# Nanobody substitutions against a carrier domain of nonribosomal peptide synthetase 7

The target was the carrier domain of nonribosomal peptide synthetase 7 from Aspergillus fumigatus. The site was a mostly helical surface bearing hydrophobic, polar and charged side chains, and the binder was a 121-residue nanobody (VHH).

Target sequence: EICSEAERELQSLWSALFDTPAEDIHANSTFHALGGDSISALNLGSMLRRRGYKIQINDILSRSTLREQAALMVQGQ

Starting nanobody: EVQLVESGGGTVQPGGSLRLSCEVSGTTLLIVEYGWDRQAPGKQRELVATINLSGKTEYADSVKGRFAISRDKDKNTVYLEMNNLKPEDTAVYYCDVDLVDLGTLEFPRSWGQGTQVTVSS

Here is the predicted structure of the unmutated complex.
């Protein structure tokens, strides 16, 4: 389960990014397991910065779960 | 150093069309996203459209179906085709870019001076 507003927002961004239904994306889903790569990470970074978040590309590319990336969104604010 | 030059603005009647262009020069950084924003007098600046590195587009609800963003990667140029224009589309339109500096891991954003679009009967 998705438990926070940051997690829900990121779930919707991953859904759009990977063209995957949001209900198939869980808190323990990993960026790379959904097909994420360096291009996807750059695109996600741009989406997040436009929404006011500060996340480095290395954080996106690491073996992070959705929950871990969402925690970085809150920290960077 | 980074220069964004907007063109194509002007005055049209309701129902008319315009095509905005923005050429980006003066940088070797990777352009991750092009965007168009607008600001009408007395209002906050709002996002109109974006196109990312993969070519995926997003639009504000108020312009969906009427506006189309596109780019020419060979010319570092982004376009906004605006159709079925309405008086409420009157605003200064700004292009912007999201760049990547891989050496510093920073993502600087740059934007232009804007071009006026006026829709009046």
């Amino acid at each position: 389960e998705i438990c926070s507003e940051a997690e829900r927002e990121l779930q919707s961004l991953w859904s759009a990014l990977f063209d995957t239904p949001a209900e198939d994306i869980h808190a323990n889903s990993t960026f790379h397991a959904l097909g994420g790569d360096s291009i996807s990470a750059l695109n996600l970074g741009s989406m997040l910065r436009r929404r006011g978040y500060k996340i480095q590309i290395n954080d996106i590319l690491s073996r992070s779960t959705l929950r871990e990336q969402a925690a970085l969104m809150v920290q960077g604010q | 150093e980074v220069q964004l030059v907007e063109s194509g603005g002007g005055t049209v009647q309701p129902g008319g069309s315009l095509r905005l262009s923005c050429e980006v020069s003066g940088t070797t950084l990777l352009i991750v996203e092009y965007g168009w924003d607008r600001q009408a007098p007395g209002k906050q600046r709002e996002l109109v459209a974006t196109i990312n590195l993969s070519g995926k587009t997003e639009y504000a609800d108020s312009v969906k179906g009427r506006f189309a963003i596109s780019r020419d990667k060979d010319k570092n140029t982004v376009y906004l085709e605006m159709n079925n224009l309405k008086p409420e589309d009157t605003a200064v339109y700004y292009c912007d870019v999201d760049l990547v500096d891989l050496g510093t891991l920073e993502f600087p954003r740059s934007w232009g001076q804007g071009t006026q679009v006026t829709v009046s009967s």

All structures and changes in binding here were predicted, and none was measured. Numbering runs sequentially along each chain, not by an antibody scheme. Every substitution was in the binder, and each mutant was built from and compared with the reference, the best design up to that point.

## 1. G35W, E58F, F107I

Before these substitutions, G35 in CDR1 grazed target R50, E58 in CDR2 formed a salt bridge with target R51, and F107 in CDR3 lay against target L42 and R49. The mutant scored below the starting design, which remained the reference. It could not be placed reliably on the target, so its contacts offered no explanation.

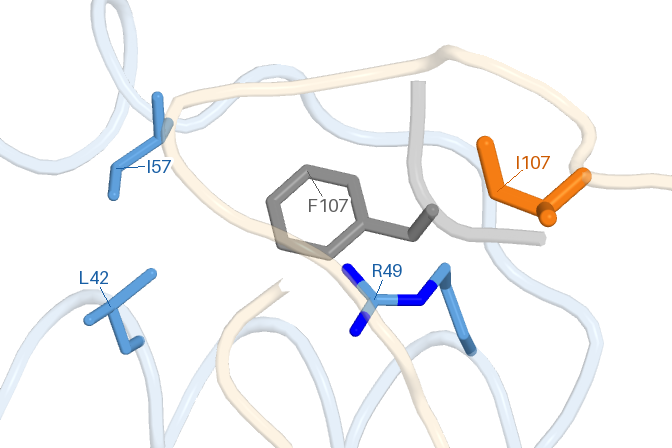
F107I laid onto the reference pose near target L42, R49 and I57, with the old side chain gray, the new one orange and target residues blue. Each close-up shows one of several predicted models, with close polar atoms joined by dashes; the text goes by what most predictions agree on, which may be fewer bonds.

## 2. D98I, P108S

Both substitutions lay in CDR3, where D98 hydrogen-bonded to target S46 and paired with target R49, and P108 had no stable contact. The modelled interface improved greatly, and this mutant became the reference.

I98 rested against target S46 and R49, while S108 only brushed R49. Further along the loop, binder T104 hydrogen-bonded through its backbone to target Q56, and binder L105 made a backbone-to-backbone hydrogen bond with target I57 and leaned on target N58. The framework's D37 lost its salt bridge to target R50. Covering the nonpolar stem of an arginine may have been worth more than pairing with its exposed charge, although replacing proline could also have freed the loop to settle.

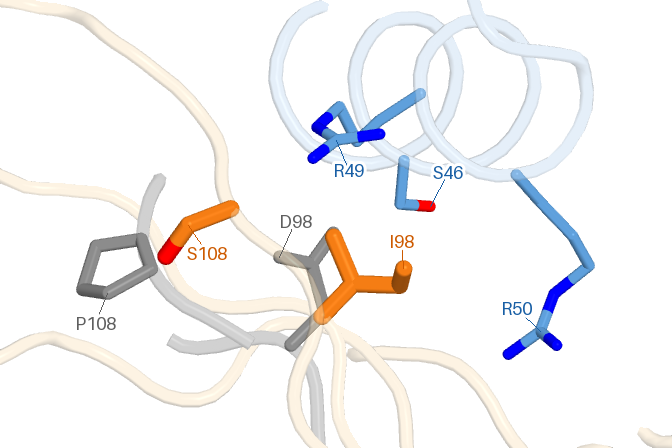
D98I and P108S with target S46, R49 and R50.

## 3. D96P, V100P, F107Y

In CDR3, D96 had a salt bridge to target R50 and V100 touched target L42. F107 now lay across target L42, G45, S46, R49 and I57, with a backbone hydrogen bond to R49. The substitutions brought a large predicted loss. No dependable pose emerged; the prolines, which restrict the backbone, may have distorted the loop.

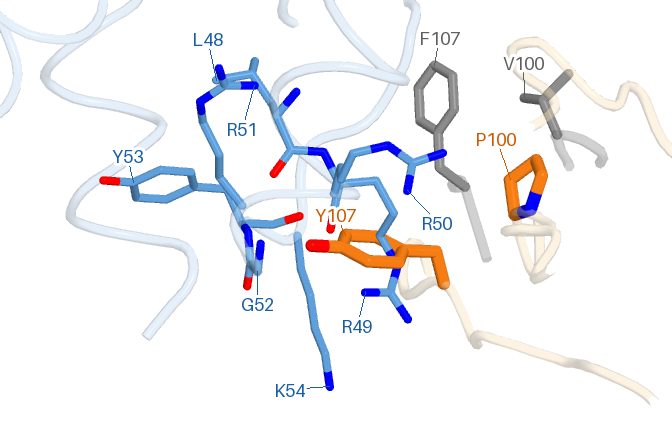
F107Y and V100P laid onto the reference pose, with target residues L48 through K54.

## 4. G35Y, V100F, F107W

Larger aromatics replaced G35, which skimmed target R50, V100, which met target L42, and F107, which spanned the target from L42 to I57. Predicted binding was stronger, and all three were carried forward in the new reference.

Y35 lay against target R50, and F100 reached target I57 as well as L42. W107 kept the phenylalanine's contacts and added a hydrogen bond to the target L42 backbone, which an indole NH can donate and a phenyl ring cannot. Binder V32 gained contact with target S46, and binder E33 traded packing there for a hydrogen bond. The binder's D96 salt bridge and T104 hydrogen bond disappeared. Fuller coverage of the helical face probably outweighed those losses, but no substitution was tested alone.

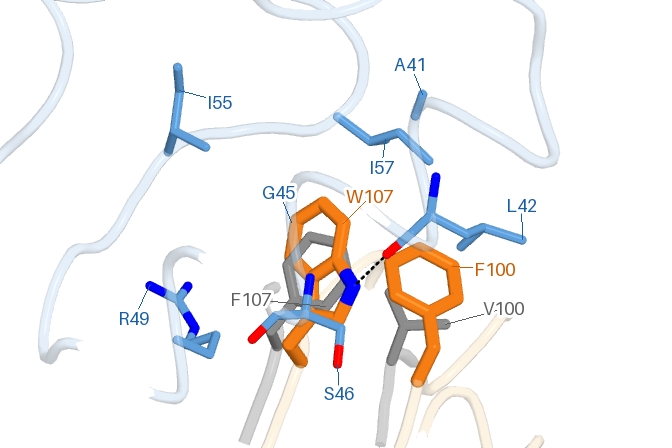
F107W and V100F with target L42, G45, S46, R49 and I57.

## 5. E58N, G103R, R109Q

E58 in CDR2 by now only skirted target A16, M47 and R50, while G103 and R109 in CDR3 had no lasting contacts. Predicted binding was about unchanged, so the reference stayed. N58 and R103 held no steady contact and Q109 just brushed target R49, suggesting that these positions were peripheral.

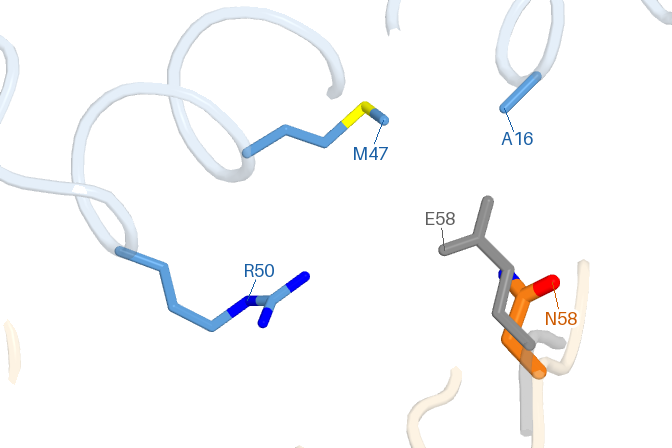
E58N with target A16, M47 and R50.

## 6. V32Y, I98D, W107D

V32 in CDR1 sat against target L42 and S46, I98 against target S46, R49 and R50, and W107 across the middle of the site. The mutant was a far poorer predicted binder, and its placement was too uncertain to read contacts from. Aspartates probably could not replace the buried nonpolar surface, even beside arginines, and Y32 may have added crowding.

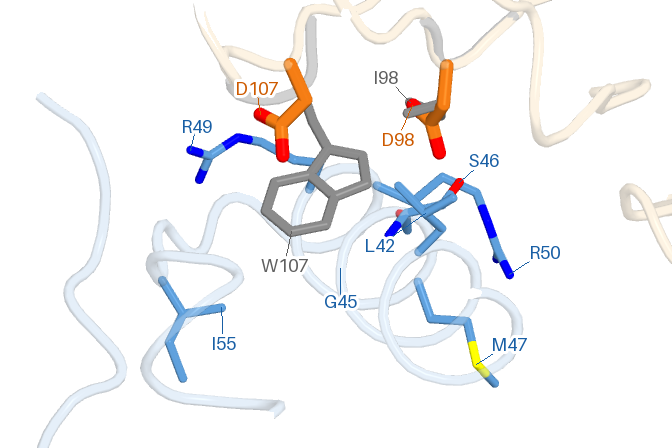
W107D and I98D laid onto the reference pose, with target L42, G45, S46, R49 and R50.

## 7. Y35L, S54I, W107Y

Y35 had covered target R50, S54 in CDR2 had hydrogen-bonded to target N43, and W107 had lain over target G45 and its neighbors. The modelled interface deteriorated sharply.

L35 and I54 made only glancing contacts. Y107 kept the hydrogen bond to the target L42 backbone but no longer packed against target L42 or I57. Binder V32 left target L42, and binder L53 lost its backbone hydrogen bond to target N43. The damage appeared to be spread over all three CDRs.

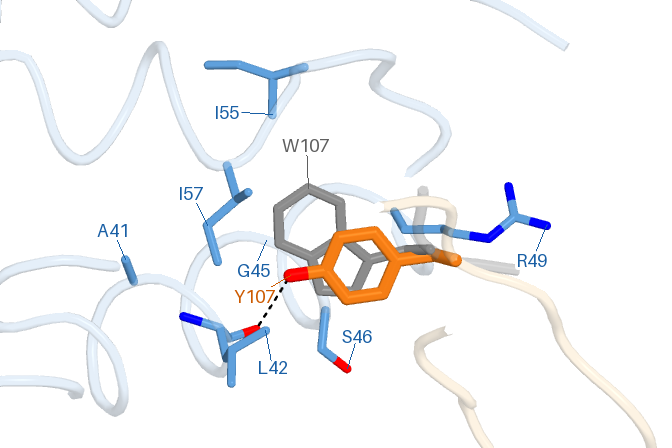
W107Y with target L42, G45, S46, R49 and I57.

## 8. E33D, I98V

Each substitution shortened a side chain by one carbon. E33 in CDR1 hydrogen-bonded to target S46 and lay along target R50 in a salt bridge; I98 touched target S46, R49 and R50. The mutant scored far below the reference.

D33 and V98 both still met target S46 but fell short of R50. Binder W107 also lost its hydrogen bond to target L42 and its contact with target I57. With charge and polarity conserved, reach was the likely problem.

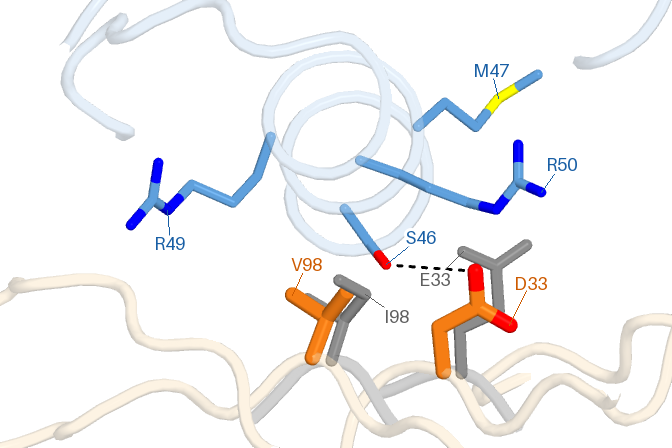
I98V and E33D with target S46, M47, R49 and R50.

## 9. L30T, S54V, W107L

L30 in CDR1 lightly touched target L42, S54 bonded to target N43, and W107 covered target L42 and S46 among others. The result was a predicted loss.

T30 made no stable contact, and V54 only grazed the target. L107 held target G45, R49 and I57 but gave up L42 and S46, presumably being too small to span the patch. Binder L53 lost its hold on target I39, L42 and N43, which may also have contributed.

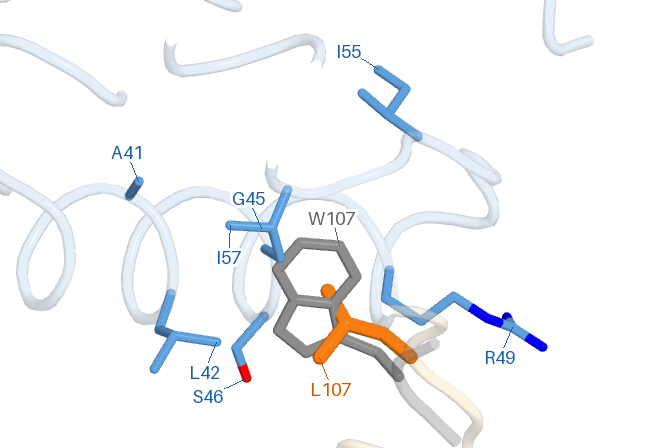
W107L with target L42, G45, S46, R49 and I57.

## 10. S54N, R109Q

S54 had its hydrogen bond to target N43, and R109 had no regular partner. The mutant scored level with the reference and was not kept. N54 preserved the bond and Q109 was marginally in touch with target R49, so another small polar residue seemed to serve at binder position 54.

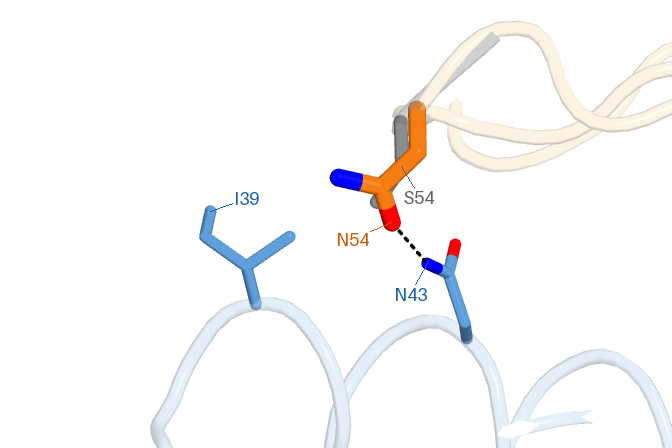
S54N with target I39 and N43.

## 11. T57A, R109Q

Neither T57 in CDR2 nor R109 in CDR3 engaged the target steadily. The modelled interface neither improved nor deteriorated appreciably. A57 and Q109 also stayed clear, as expected for positions outside the interface.

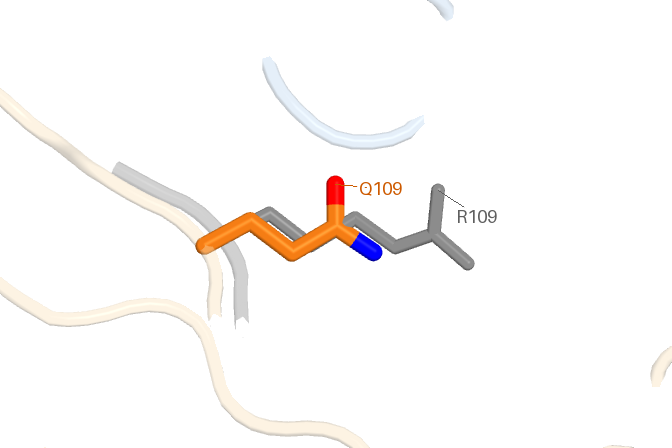
R109Q, with no target residue near enough to draw.

## 12. K56N, F100W

K56 in CDR2 hydrogen-bonded to the target A16 backbone and formed a salt bridge with target D19, while F100 lay on target L42 and I57. Predicted binding became much weaker.

N56, shorter and uncharged, lost both interactions and merely brushed target L17. W100 kept the phenylalanine's contacts, but binder W107 lost its hydrogen bond to target L42. Either the missing lysine or crowding between the tryptophans could have been responsible.

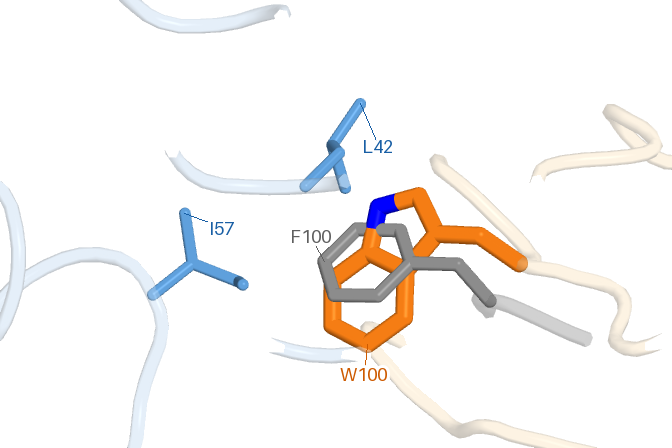
F100W with target L42 and I57.

## 13. L53Q, F100V

L53 in CDR2 rested on target I39 and L42, with a backbone hydrogen bond to target N43; F100 bridged target L42 and I57. This mutant scored far below the reference and yielded no trustworthy pose. A polar residue on one side of target L42 and a smaller one on the other plausibly left too little hydrophobic cover.

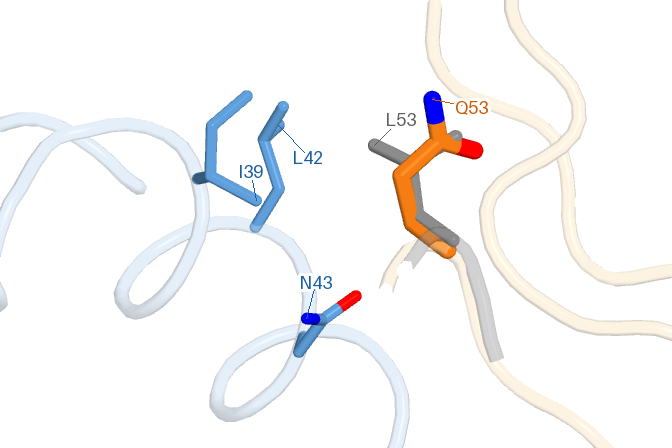
L53Q with target I39, L42 and N43.

## 14. S54G, L105F

S54 bonded to target N43, and L105 in CDR3 leaned on target I57. There was no clear predicted gain or loss, and the reference stood. G54 and F105 each kept only a faint contact with the same partner. Neither the serine's hydrogen bond nor the leucine's close fit therefore seemed essential.

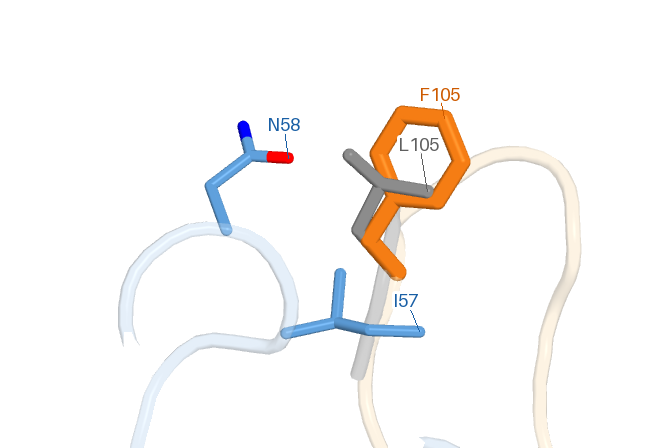
L105F with target I57 and N58.

## 15. E33D, S54I, L105V

In the reference, E33 engaged target S46 and R50, S54 met target N43, and L105 touched target I57. A large predicted loss followed.

V105 kept its contact, but D33 again failed to reach target R50. I54 only skimmed target I39 and N43, while binder L53 lost its packing with the former and its backbone bond to the latter. Both patterns echoed earlier mutants, pointing to D33 and I54 without separating them.

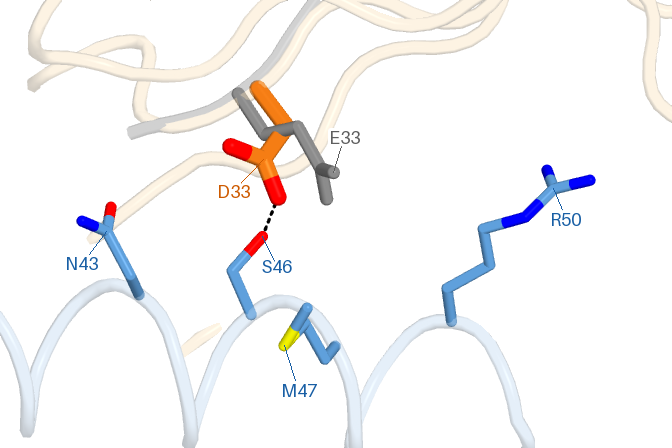
E33D with target N43, S46, M47 and R50.

## 16. N52Q, F100L

N52 in CDR2 sat against target N43, and F100 against target L42 and I57. The modelled interface deteriorated severely.

Q52 added a hydrogen bond to the target N43 backbone, yet neighboring binder L53 lost its contacts with target I39, L42 and N43. L100 left target I57 and only grazed L42. The longer amide may have pushed CDR2 away, and leucine apparently lacked the ring's span.

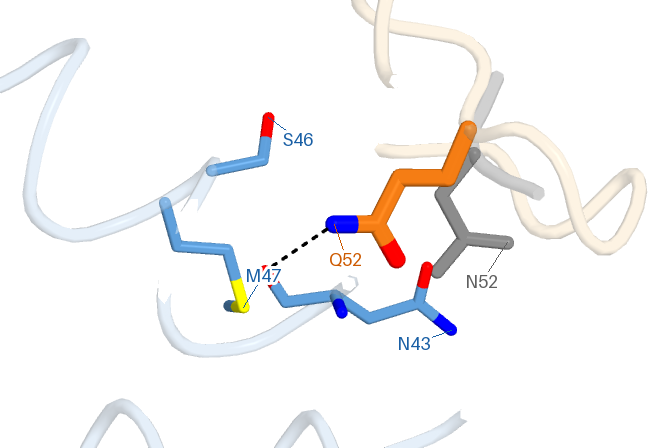
N52Q with target N43, S46 and M47.

## 17. N52S, F100Y

These substitutions shrank N52, which contacted target N43, and added a hydroxyl to F100, which covered target L42 and I57. Predicted binding was far weaker.

S52 hardly reached target N43, whereas Y100 retained both partners. Binder L53 left target L42, and the hydrogen bonds from binder K56 and W107 to the target backbone disappeared. N52 may have helped to position CDR2, though an effect of the hydroxyl could not be excluded.

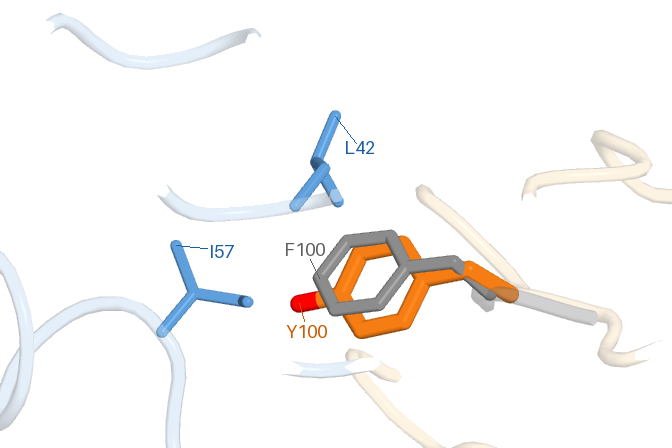
F100Y with target L42 and I57.

## 18. V32S, Y35N, S54L

V32 had touched target L42 and S46, Y35 target R50, and S54 target N43. The mutant was a poorer predicted binder.

S32 hydrogen-bonded to target S46, N35 scarcely met target R50, and L54 settled on target I39. Binder L53 lost that I39 contact and its backbone bond to target N43. Binder W107 gained a hydrogen bond to target S46 as E33 lost its own, and binder R109 bonded to the target R50 backbone. The new polar contacts apparently did not repay the lost packing.

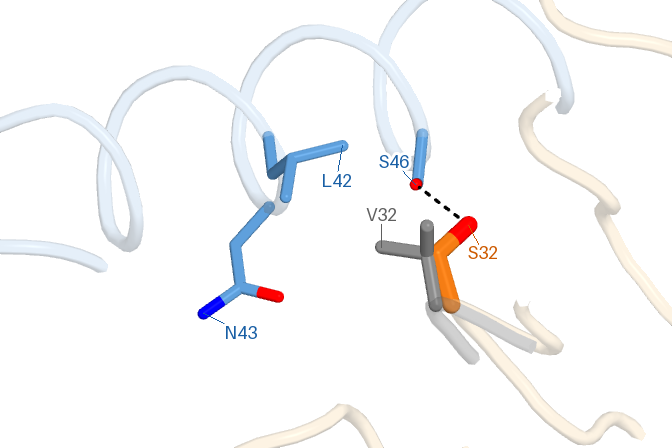
V32S with target L42, N43 and S46.

## 19. I98N, F100Y, W107D

Together, I98, F100 and W107 in CDR3 covered target L42, G45, S46, R49, R50 and I57. Their substitution gave a large predicted loss.

N98 kept only a hydrogen bond to target S46, and Y100 held the phenylalanine's contacts. D107 formed a salt bridge with target R49 but abandoned the rest of the tryptophan's footprint. Binder E33 and T50 gained packing against target S46 and R50, respectively, which seemingly could not offset the nonpolar surface removed.

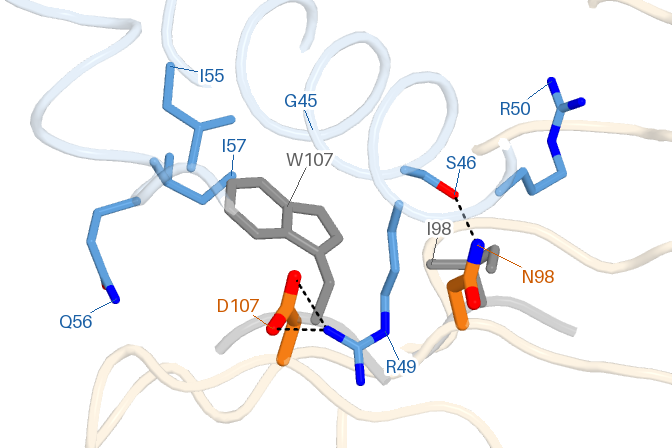
W107D and I98N with target G45, S46, R49, R50 and I57.

## The best design and what the target wants

Mutant 4 was the best overall, carrying G35Y, D98I, V100F, F107W and P108S. It scored far above the starting design, with moderate confidence in its modelled interface.

Final sequence: EVQLVESGGGTVQPGGSLRLSCEVSGTTLLIVEYYWDRQAPGKQRELVATINLSGKTEYADSVKGRFAISRDKDKNTVYLEMNNLKPEDTAVYYCDVILFDLGTLEWSRSWGQGTQVTVSS

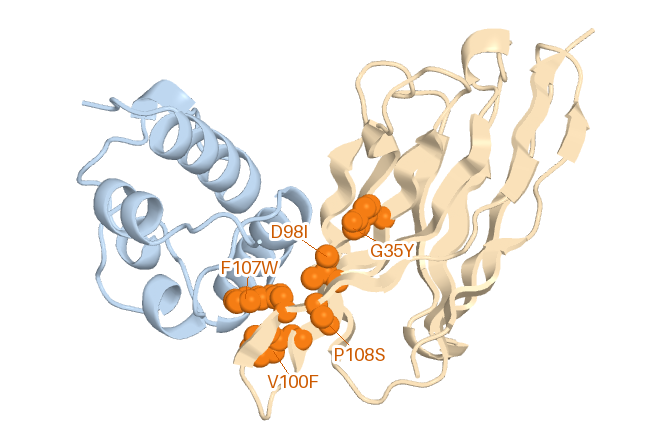
The whole final complex, with the target pale blue, the binder pale orange and side chains that differ from the start as orange spheres.

Substitutions always came in groups, so preferences at single positions remained inferences. In CDR3, the predictions favored broad nonpolar cover: I98 against target S46, R49 and R50, F100 across target L42 and I57, and W107 over target G45 with a hydrogen bond to the L42 backbone. In CDR1, they favored V32 beside target L42, and the long acid E33 and aromatic Y35 at target R50. In CDR2, they favored N52 at target N43, hydrophobic L53 on target I39 and L42, serine, asparagine or glycine at 54, and K56 reaching target A16 and D19. Binder positions 57, 58, 103 and 109 appeared tolerant.

The predictions disfavored shortening binder residues 33 or 98, replacing F100 or W107, and placing isoleucine, valine or leucine at 54, which always coincided with loss of the binder L53 backbone hydrogen bond. Above all, they argued against trading nonpolar cover for aspartates near the target's arginines.